Tracing a nanobody's fit to a Providencia helix-turn-helix protein

The surface this nanobody covers is mostly helical, with small and hydrophobic side chains bordered by polar loops and the C-terminal tail. It belongs to an HTH cro/C1-type domain-containing protein from Providencia.

Target: MNDEKKLSNETLGKFIKAARLSLNITSTEMAKKASISESIYSKYEDGTLSIYIDHLVVFANILNIDLKTCFDVYISPEKYNS

Starting nanobody: QVQLVESGGGLVQPGGSLRLSCAASGFIFSIIFMGWYRQAPGKQRELVARFFGGGSTNYADSVKGRFTISGDNAKNTVYLQMNSLKPEDTAVYYCNAAISSSRGYPDIYLYWGQGTQVTVSS

The structures and binding changes here are computational predictions, not observations. Numbering is sequential along each chain, without antibody conventions. Substitutions are always in the binder, and each variant is compared with its parent, the best design so far.

At the start, the binder's Ile32, Phe33, Ile108 and Leu110 cover the target helix from Lys14 to Ser22. Its Phe52 rests on target Phe15 and Ile65, while its Tyr37, Arg50 and Asn58 make hydrogen bonds nearby.

Phe33 to Leu with Asp107 to Ser is worth a look, because it leaves predicted binding about the same. In CDR1, leucine keeps the ring's contacts with target Ala18 and Ala19 but loses Ser22, suggesting that a smaller hydrophobe can serve. Position 107 has no steady contact either way. The parent stays.

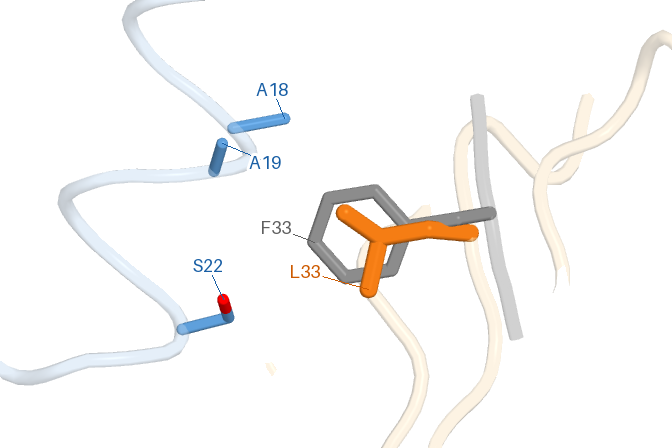
Phe33 to Leu beside target Ala18, Ala19 and Ser22, with the old side chain gray, the new one orange and target residues blue. In every panel, a dashed line is a polar contact in that particular model; only those that persist from model to model count as bonds in the text.

With Ile32 to Leu, Phe33 to Tyr and Ala98 to Ser, predicted affinity seems far lower than the parent's. All three positions lie near target Ala18, where a reshaped side chain or added hydroxyl might fit poorly. The model cannot place this variant reliably, so that remains a guess.

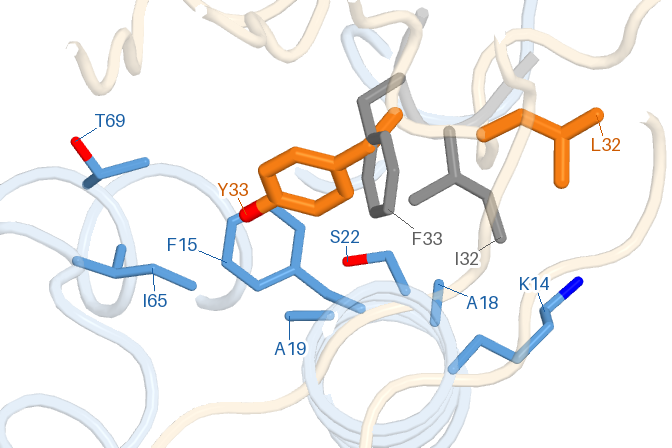
Phe33 to Tyr and Ile32 to Leu, laid onto the parent's pose near target Phe15, Ala18 and Ala19.

In this model, Gly54 to Glu, Ser100 to Val and Ile108 to Val appear to leave the binder worse at binding. In CDR3, valine cannot make Ser100's hydrogen bond to target Lys14, and it shortens the side chain lying against Lys14, Lys17 and Ala18. Gly54 only grazed the tail. The new placement is uncertain, as is the cause.

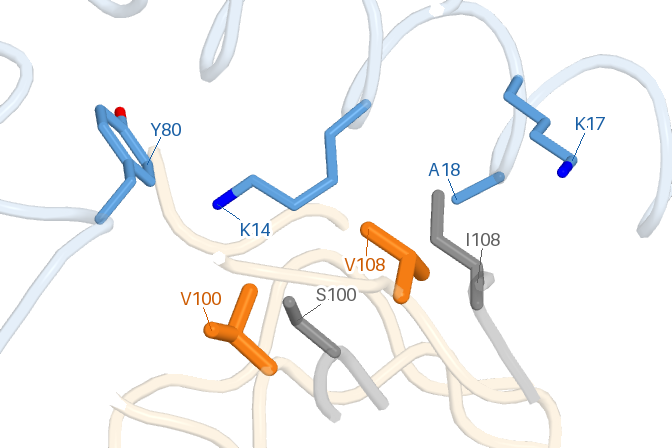
Ile108 to Val and Ser100 to Val near target Lys14, Lys17, Ala18 and Tyr80.

Swapped into the parent, Ser30 to Asn and Phe52 to Lys sharply impair predicted binding, leaving no dependable pose. Ser30 touched target Ser82, while Phe52 in CDR2 covered Phe15 and Ile65. Putting a charge against those hydrophobic residues is plausibly the greater cost.

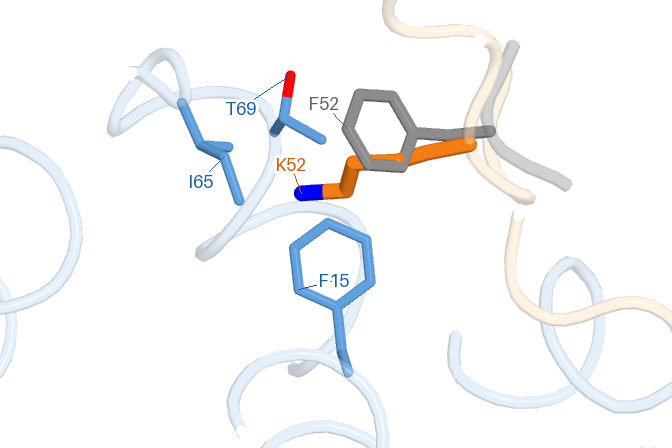
Phe52 to Lys, laid onto the parent's pose by target Phe15, Ile65 and Thr69.

The effect of Arg50 to Tyr with Arg103 to Ser is a large drop in computed binding, with no settled pose. Arg50 hydrogen-bonded to the backbone of target Leu63, a reach tyrosine may not reproduce. Arg103 bonded to target Lys14 through its own backbone, which serine could in principle still do.

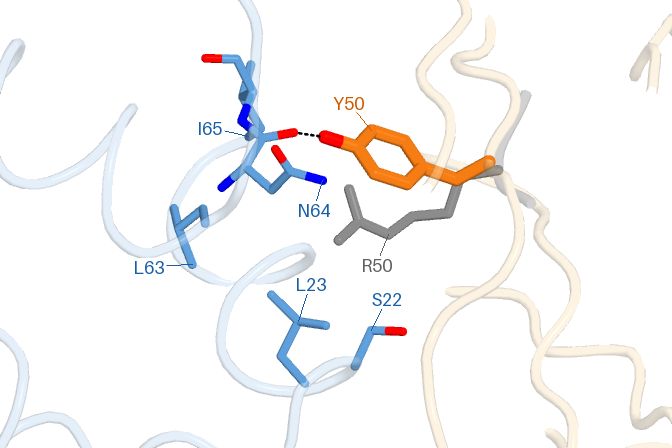
Arg50 to Tyr near target Leu23, Leu63, Asn64 and Ile65.

When introduced together, Gly54 to Asp, Ser100 to Thr and Tyr109 to Asp improve predicted binding. Where glycine hardly touched the target, Asp54 packs and hydrogen-bonds against Thr69, despite the like charge of nearby Asp72. Thr100 gives up the bond to target Lys14, and position 109 stays out of steady contact. Binder Asn58 also engages target Asn64 more closely. Asp54 looks the likeliest contributor, and all three substitutions pass into the new parent.

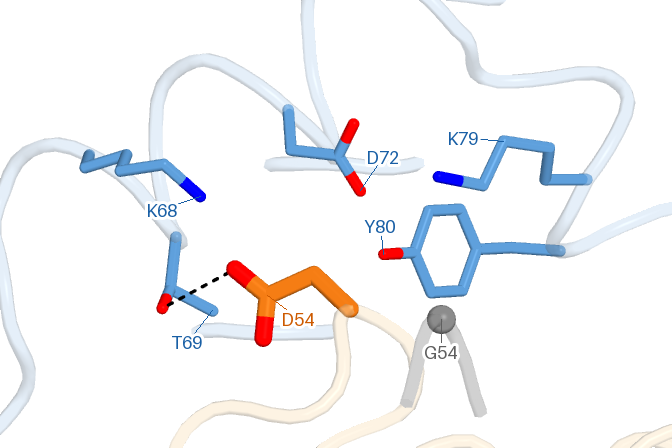
Gly54 to Asp among target Lys68, Thr69, Asp72, Lys79 and Tyr80.

Phe33 to Thr, Asn58 to Trp, Ala98 to Leu and Ser102 to Asp merit a look, because together they greatly weaken predicted binding. No reliable pose emerges. Threonine offers little cover for target Phe15, Ala18 and Ala19, and tryptophan is unlikely to reproduce Asn58's bonds to Asn64. Ala98 and Ser102 made only glancing contact.

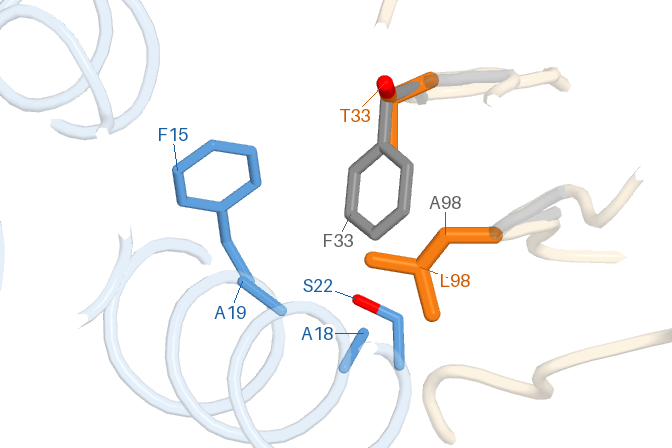
Phe33 to Thr and Ala98 to Leu, laid onto the parent's pose by target Phe15, Ala18, Ala19 and Ser22.

With Ile32 to Pro and Ile108 to Gln, predicted affinity seems far higher. The direct contacts explain little: position 32 still lies on target Phe15 and Tyr80, and position 108 on Lys14. However, binder Phe29 now meets target Tyr80, and Thr100 bonds to that residue's backbone, though Asn58 loses its backbone bond to Asn64. Proline restricts backbone motion and may hold CDR1 in a helpful shape. This variant becomes the parent.

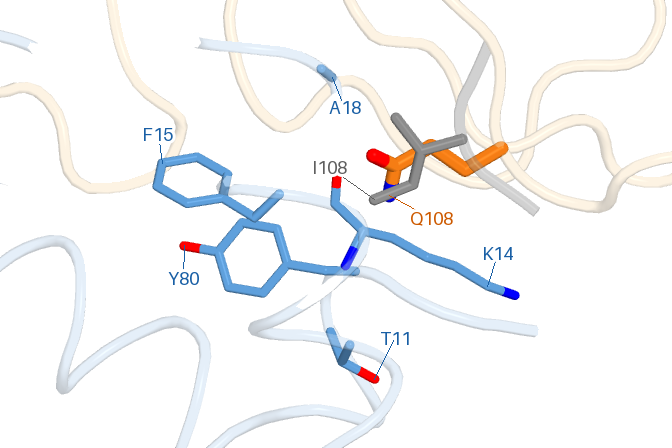
Ile108 to Gln near target Thr11, Lys14, Phe15 and Ala18.

In this model, Asp54 to Val and Ala98 to Ile appear to make a much poorer binder, with no trustworthy placement. In the parent, Asp54 forms a salt bridge with target Lys68 as well as its hydrogen bond to Thr69. Valine's side chain can do neither, and isoleucine may crowd the space near target Ala18.

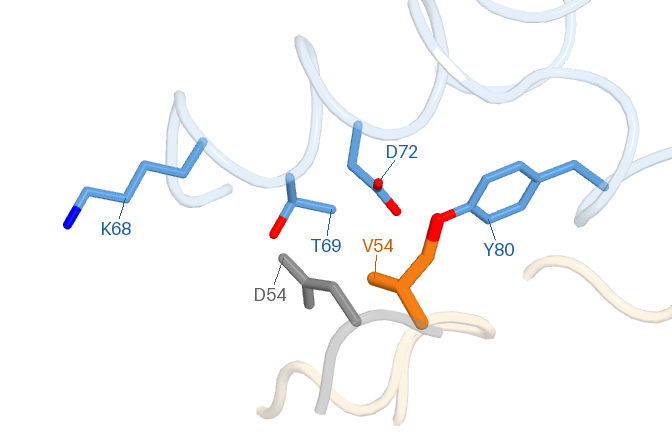
Asp54 to Val beside target Lys68, Thr69, Asp72 and Tyr80.

Swapped into the parent, Phe29 to Ile, Ser30 to Tyr, Phe52 to Leu and Gln108 to Asn severely impair predicted binding. Phe29 and Ser30 held the target's tail around Tyr80, Phe52 covered Phe15, Ile65 and Thr69, and Gln108 touched Lys14. With several regions disturbed and the pose unresolved, no single substitution can take the blame.

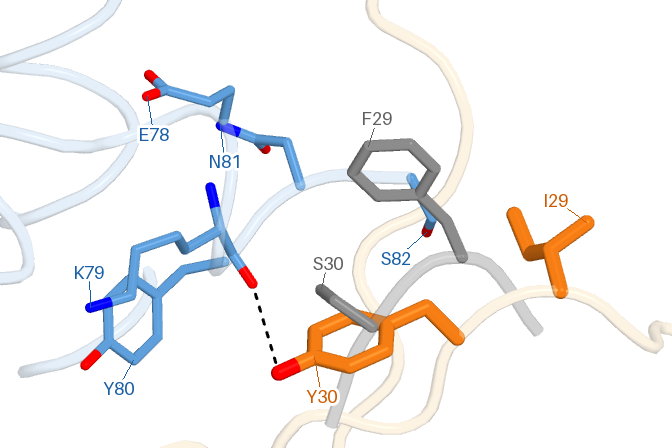
Phe29 to Ile and Ser30 to Tyr along target Glu78 to Ser82.

The effect of Phe29 to Lys, Phe52 to Tyr, Asn58 to Ser and Leu110 to Arg is a steep fall in computed binding. The binder docks differently. Tyr52 leaves the target's Phe15 patch for Ile25, Lys33 and Ile62, and hydrogen-bonds to Glu29. The other substituted positions lose steady contact with the target. A new hydrogen bond can thus accompany a much poorer design.

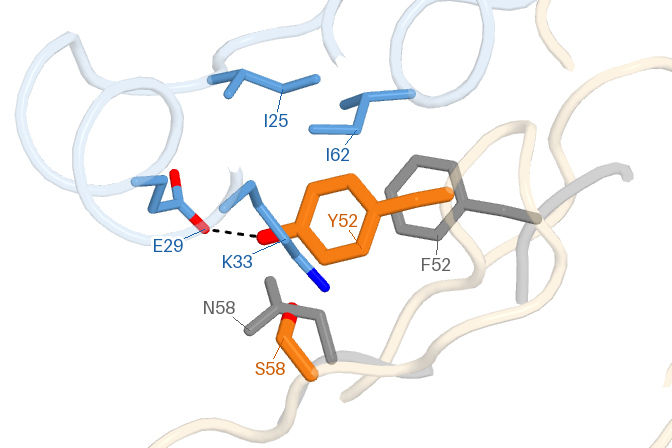
Phe52 to Tyr and Asn58 to Ser, with the parent laid onto the variant's pose by target Ile25, Glu29, Lys33 and Ile62.

When introduced together, Ser30 to Phe, Gly53 to Val and Thr100 to Ser greatly reduce predicted binding and leave the docking uncertain. Ser30 and Thr100 both bonded to the backbone of target Tyr80, and Gly53 sat just beside it. Phenylalanine lacks serine's hydroxyl, and valine may not fit where glycine did.

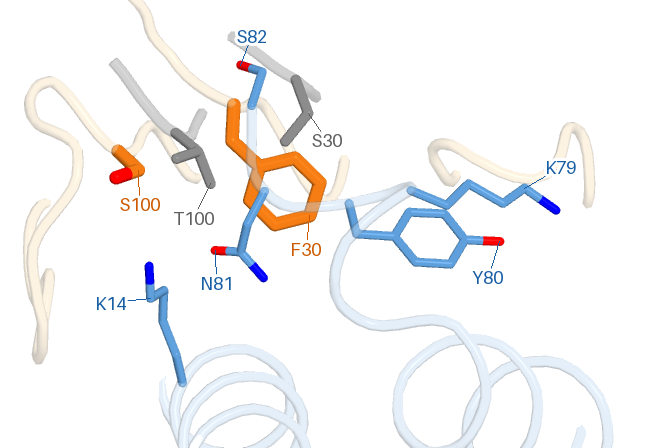
Ser30 to Phe and Thr100 to Ser near target Lys14 and Lys79 to Ser82.

Phe29 to Tyr with Asp54 to Gly deserves a look, because it lowers predicted binding substantially. Tyr29 bonds to the backbone of target Ser82 but loses the broader contact with the tail. Gly54 bonds through its backbone to target Tyr80, giving up Lys68 and Thr69. Binder Pro32 also comes away from target Phe15 and Tyr80, so the loosening seems to spread beyond the substituted positions.

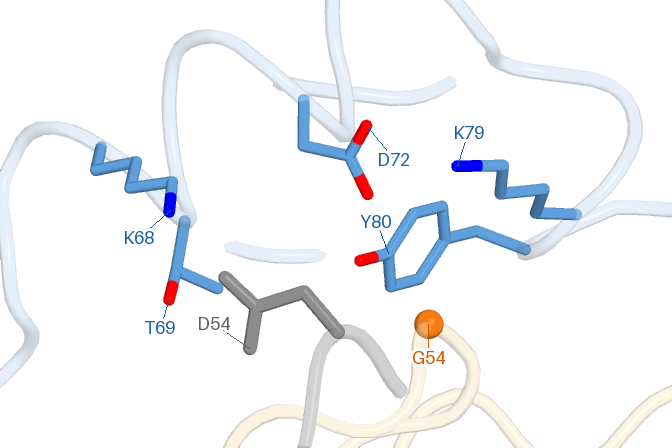
Asp54 to Gly among target Lys68, Thr69, Asp72, Lys79 and Tyr80.

With Phe33 to Asn, Gly53 to Ser, Asn58 to Leu and Asp107 to Gln, predicted affinity seems far lower, and no clear pose is found. The chemistry looks mismatched: a polar amide replaces the ring over target Phe15, while a hydrophobe replaces the amide beside Asn64. Glutamine also cannot keep the salt bridge that Asp107 makes to target Lys14 in this parent.

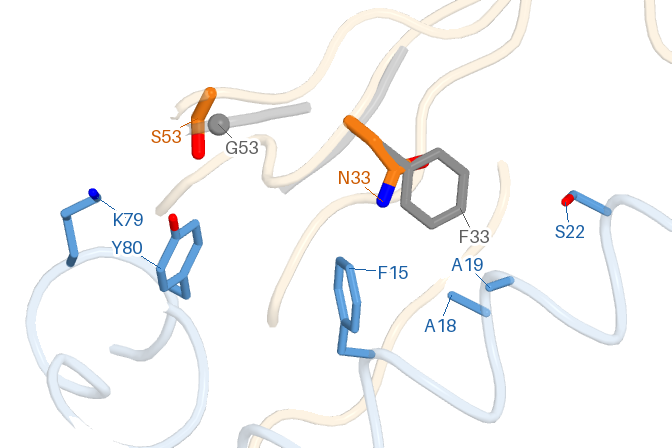
Phe33 to Asn and Gly53 to Ser, laid onto the parent's pose near target Phe15, Ala18, Ala19 and Tyr80.

In this model, Ser30 to Glu, Phe52 to Tyr, Gln108 to Ser and Leu110 to Ser appear to leave binding much weaker, without a convincing pose. The serines may be too short to cover target Lys14, Ala18 and Leu21, and Glu30 brings a negative charge beside Tyr80. Tyr52 again accompanies a large loss, hinting that its hydroxyl is unwelcome.

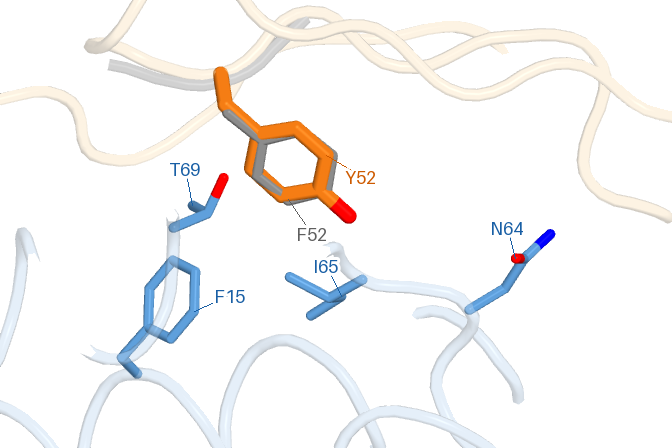
Phe52 to Tyr, laid onto the parent's pose by target Phe15, Asn64, Ile65 and Thr69.

Swapped into the parent, Pro32 to Ile, Ile99 to Thr, Thr100 to Arg and Gln108 to Ile strongly impair predicted binding. The pose shifts. Ile32 keeps target Tyr80 but loses Phe15, Arg100 trades the Tyr80 backbone bond for contact with Asn81, and Ile108 meets Ala18 instead of Lys14. Position 99 has no steady contact in either form. Losing the proline could matter, but so could the bulky arginine.

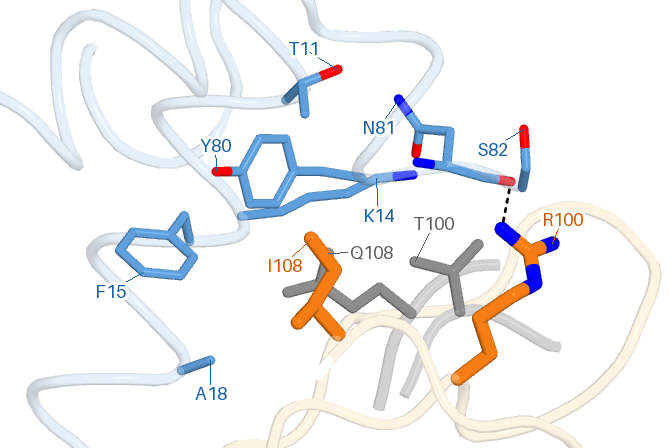
Thr100 to Arg and Gln108 to Ile near target Lys14, Phe15, Ala18, Tyr80 and Asn81.

The effect of Phe29 to Gly, Ser30 to Arg, Gln108 to Ile and Leu110 to Asn is an improvement in computed binding. Gly29 nearly lets go of the target's tail, but the long Arg30 lies along Lys79, Tyr80 and Asn81. Ile108 spreads over target Lys14, Phe15 and Ala18. Asn110 loses Leu21, keeps Ser22 and bonds to the backbone of Ala18. Binder Thr100 loses its bond to target Tyr80, while Asp54 gains one. Isoleucine's return suggests that Pro32 mattered more than Gln108 in the earlier gain, though neither was tested alone. All four substitutions are kept.

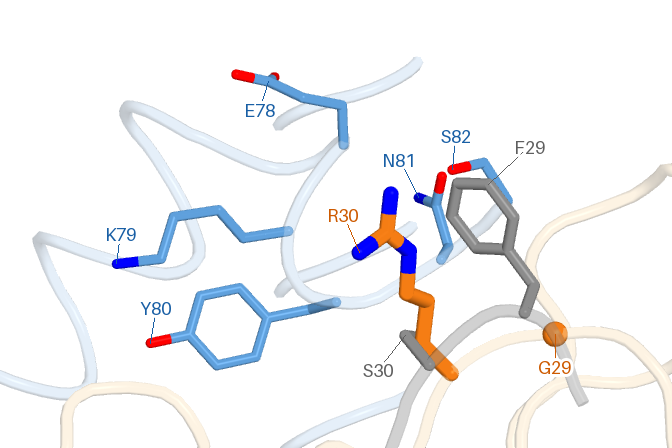
Ser30 to Arg and Phe29 to Gly along target Glu78 to Ser82.

This variant is the best overall, with a confidently modelled interface and far better predicted binding than the start. It differs from the start by Gly29, Arg30, Pro32, Asp54, Thr100, Asp109 and Asn110.

Final nanobody: QVQLVESGGGLVQPGGSLRLSCAASGFIGRIPFMGWYRQAPGKQRELVARFFGDGSTNYADSVKGRFTISGDNAKNTVYLQMNSLKPEDTAVYYCNAAITSSRGYPDIDNYWGQGTQVTVSS

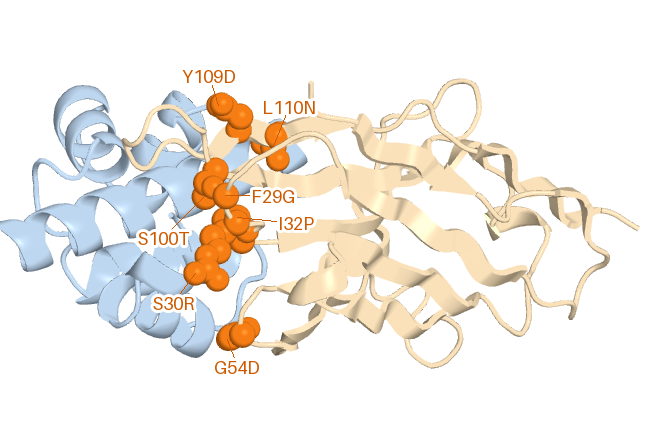
The final complex, with the target pale blue, the binder pale orange and side chains that differ from the start as orange spheres.

For this target, the predictions favor hydrophobic cover over Phe15, Ala18, Ala19 and Ile65, supplied by the binder's Pro32, Phe33, Phe52 and Ile108. Leucine appears tolerable at 33 and glutamine at 108. Around that center, they favor polar partners: binder Tyr37 for target Ser22, Arg50 for the Leu63 and Asn64 backbone, Asn58 for Asn64, Asp54 and Ser56 for Thr69, and Asn110 for the Ala18 backbone. The target's tail around Tyr80 is best covered by Pro32 together with Arg30.

The predictions disfavor replacing binder Phe52, Arg50, Asp54 or Asn58, putting polar residues at 33, and enlarging Gly53 or Ala98. Because every variant combines substitutions, these preferences are inferences, strongest where the same position recurs in different combinations.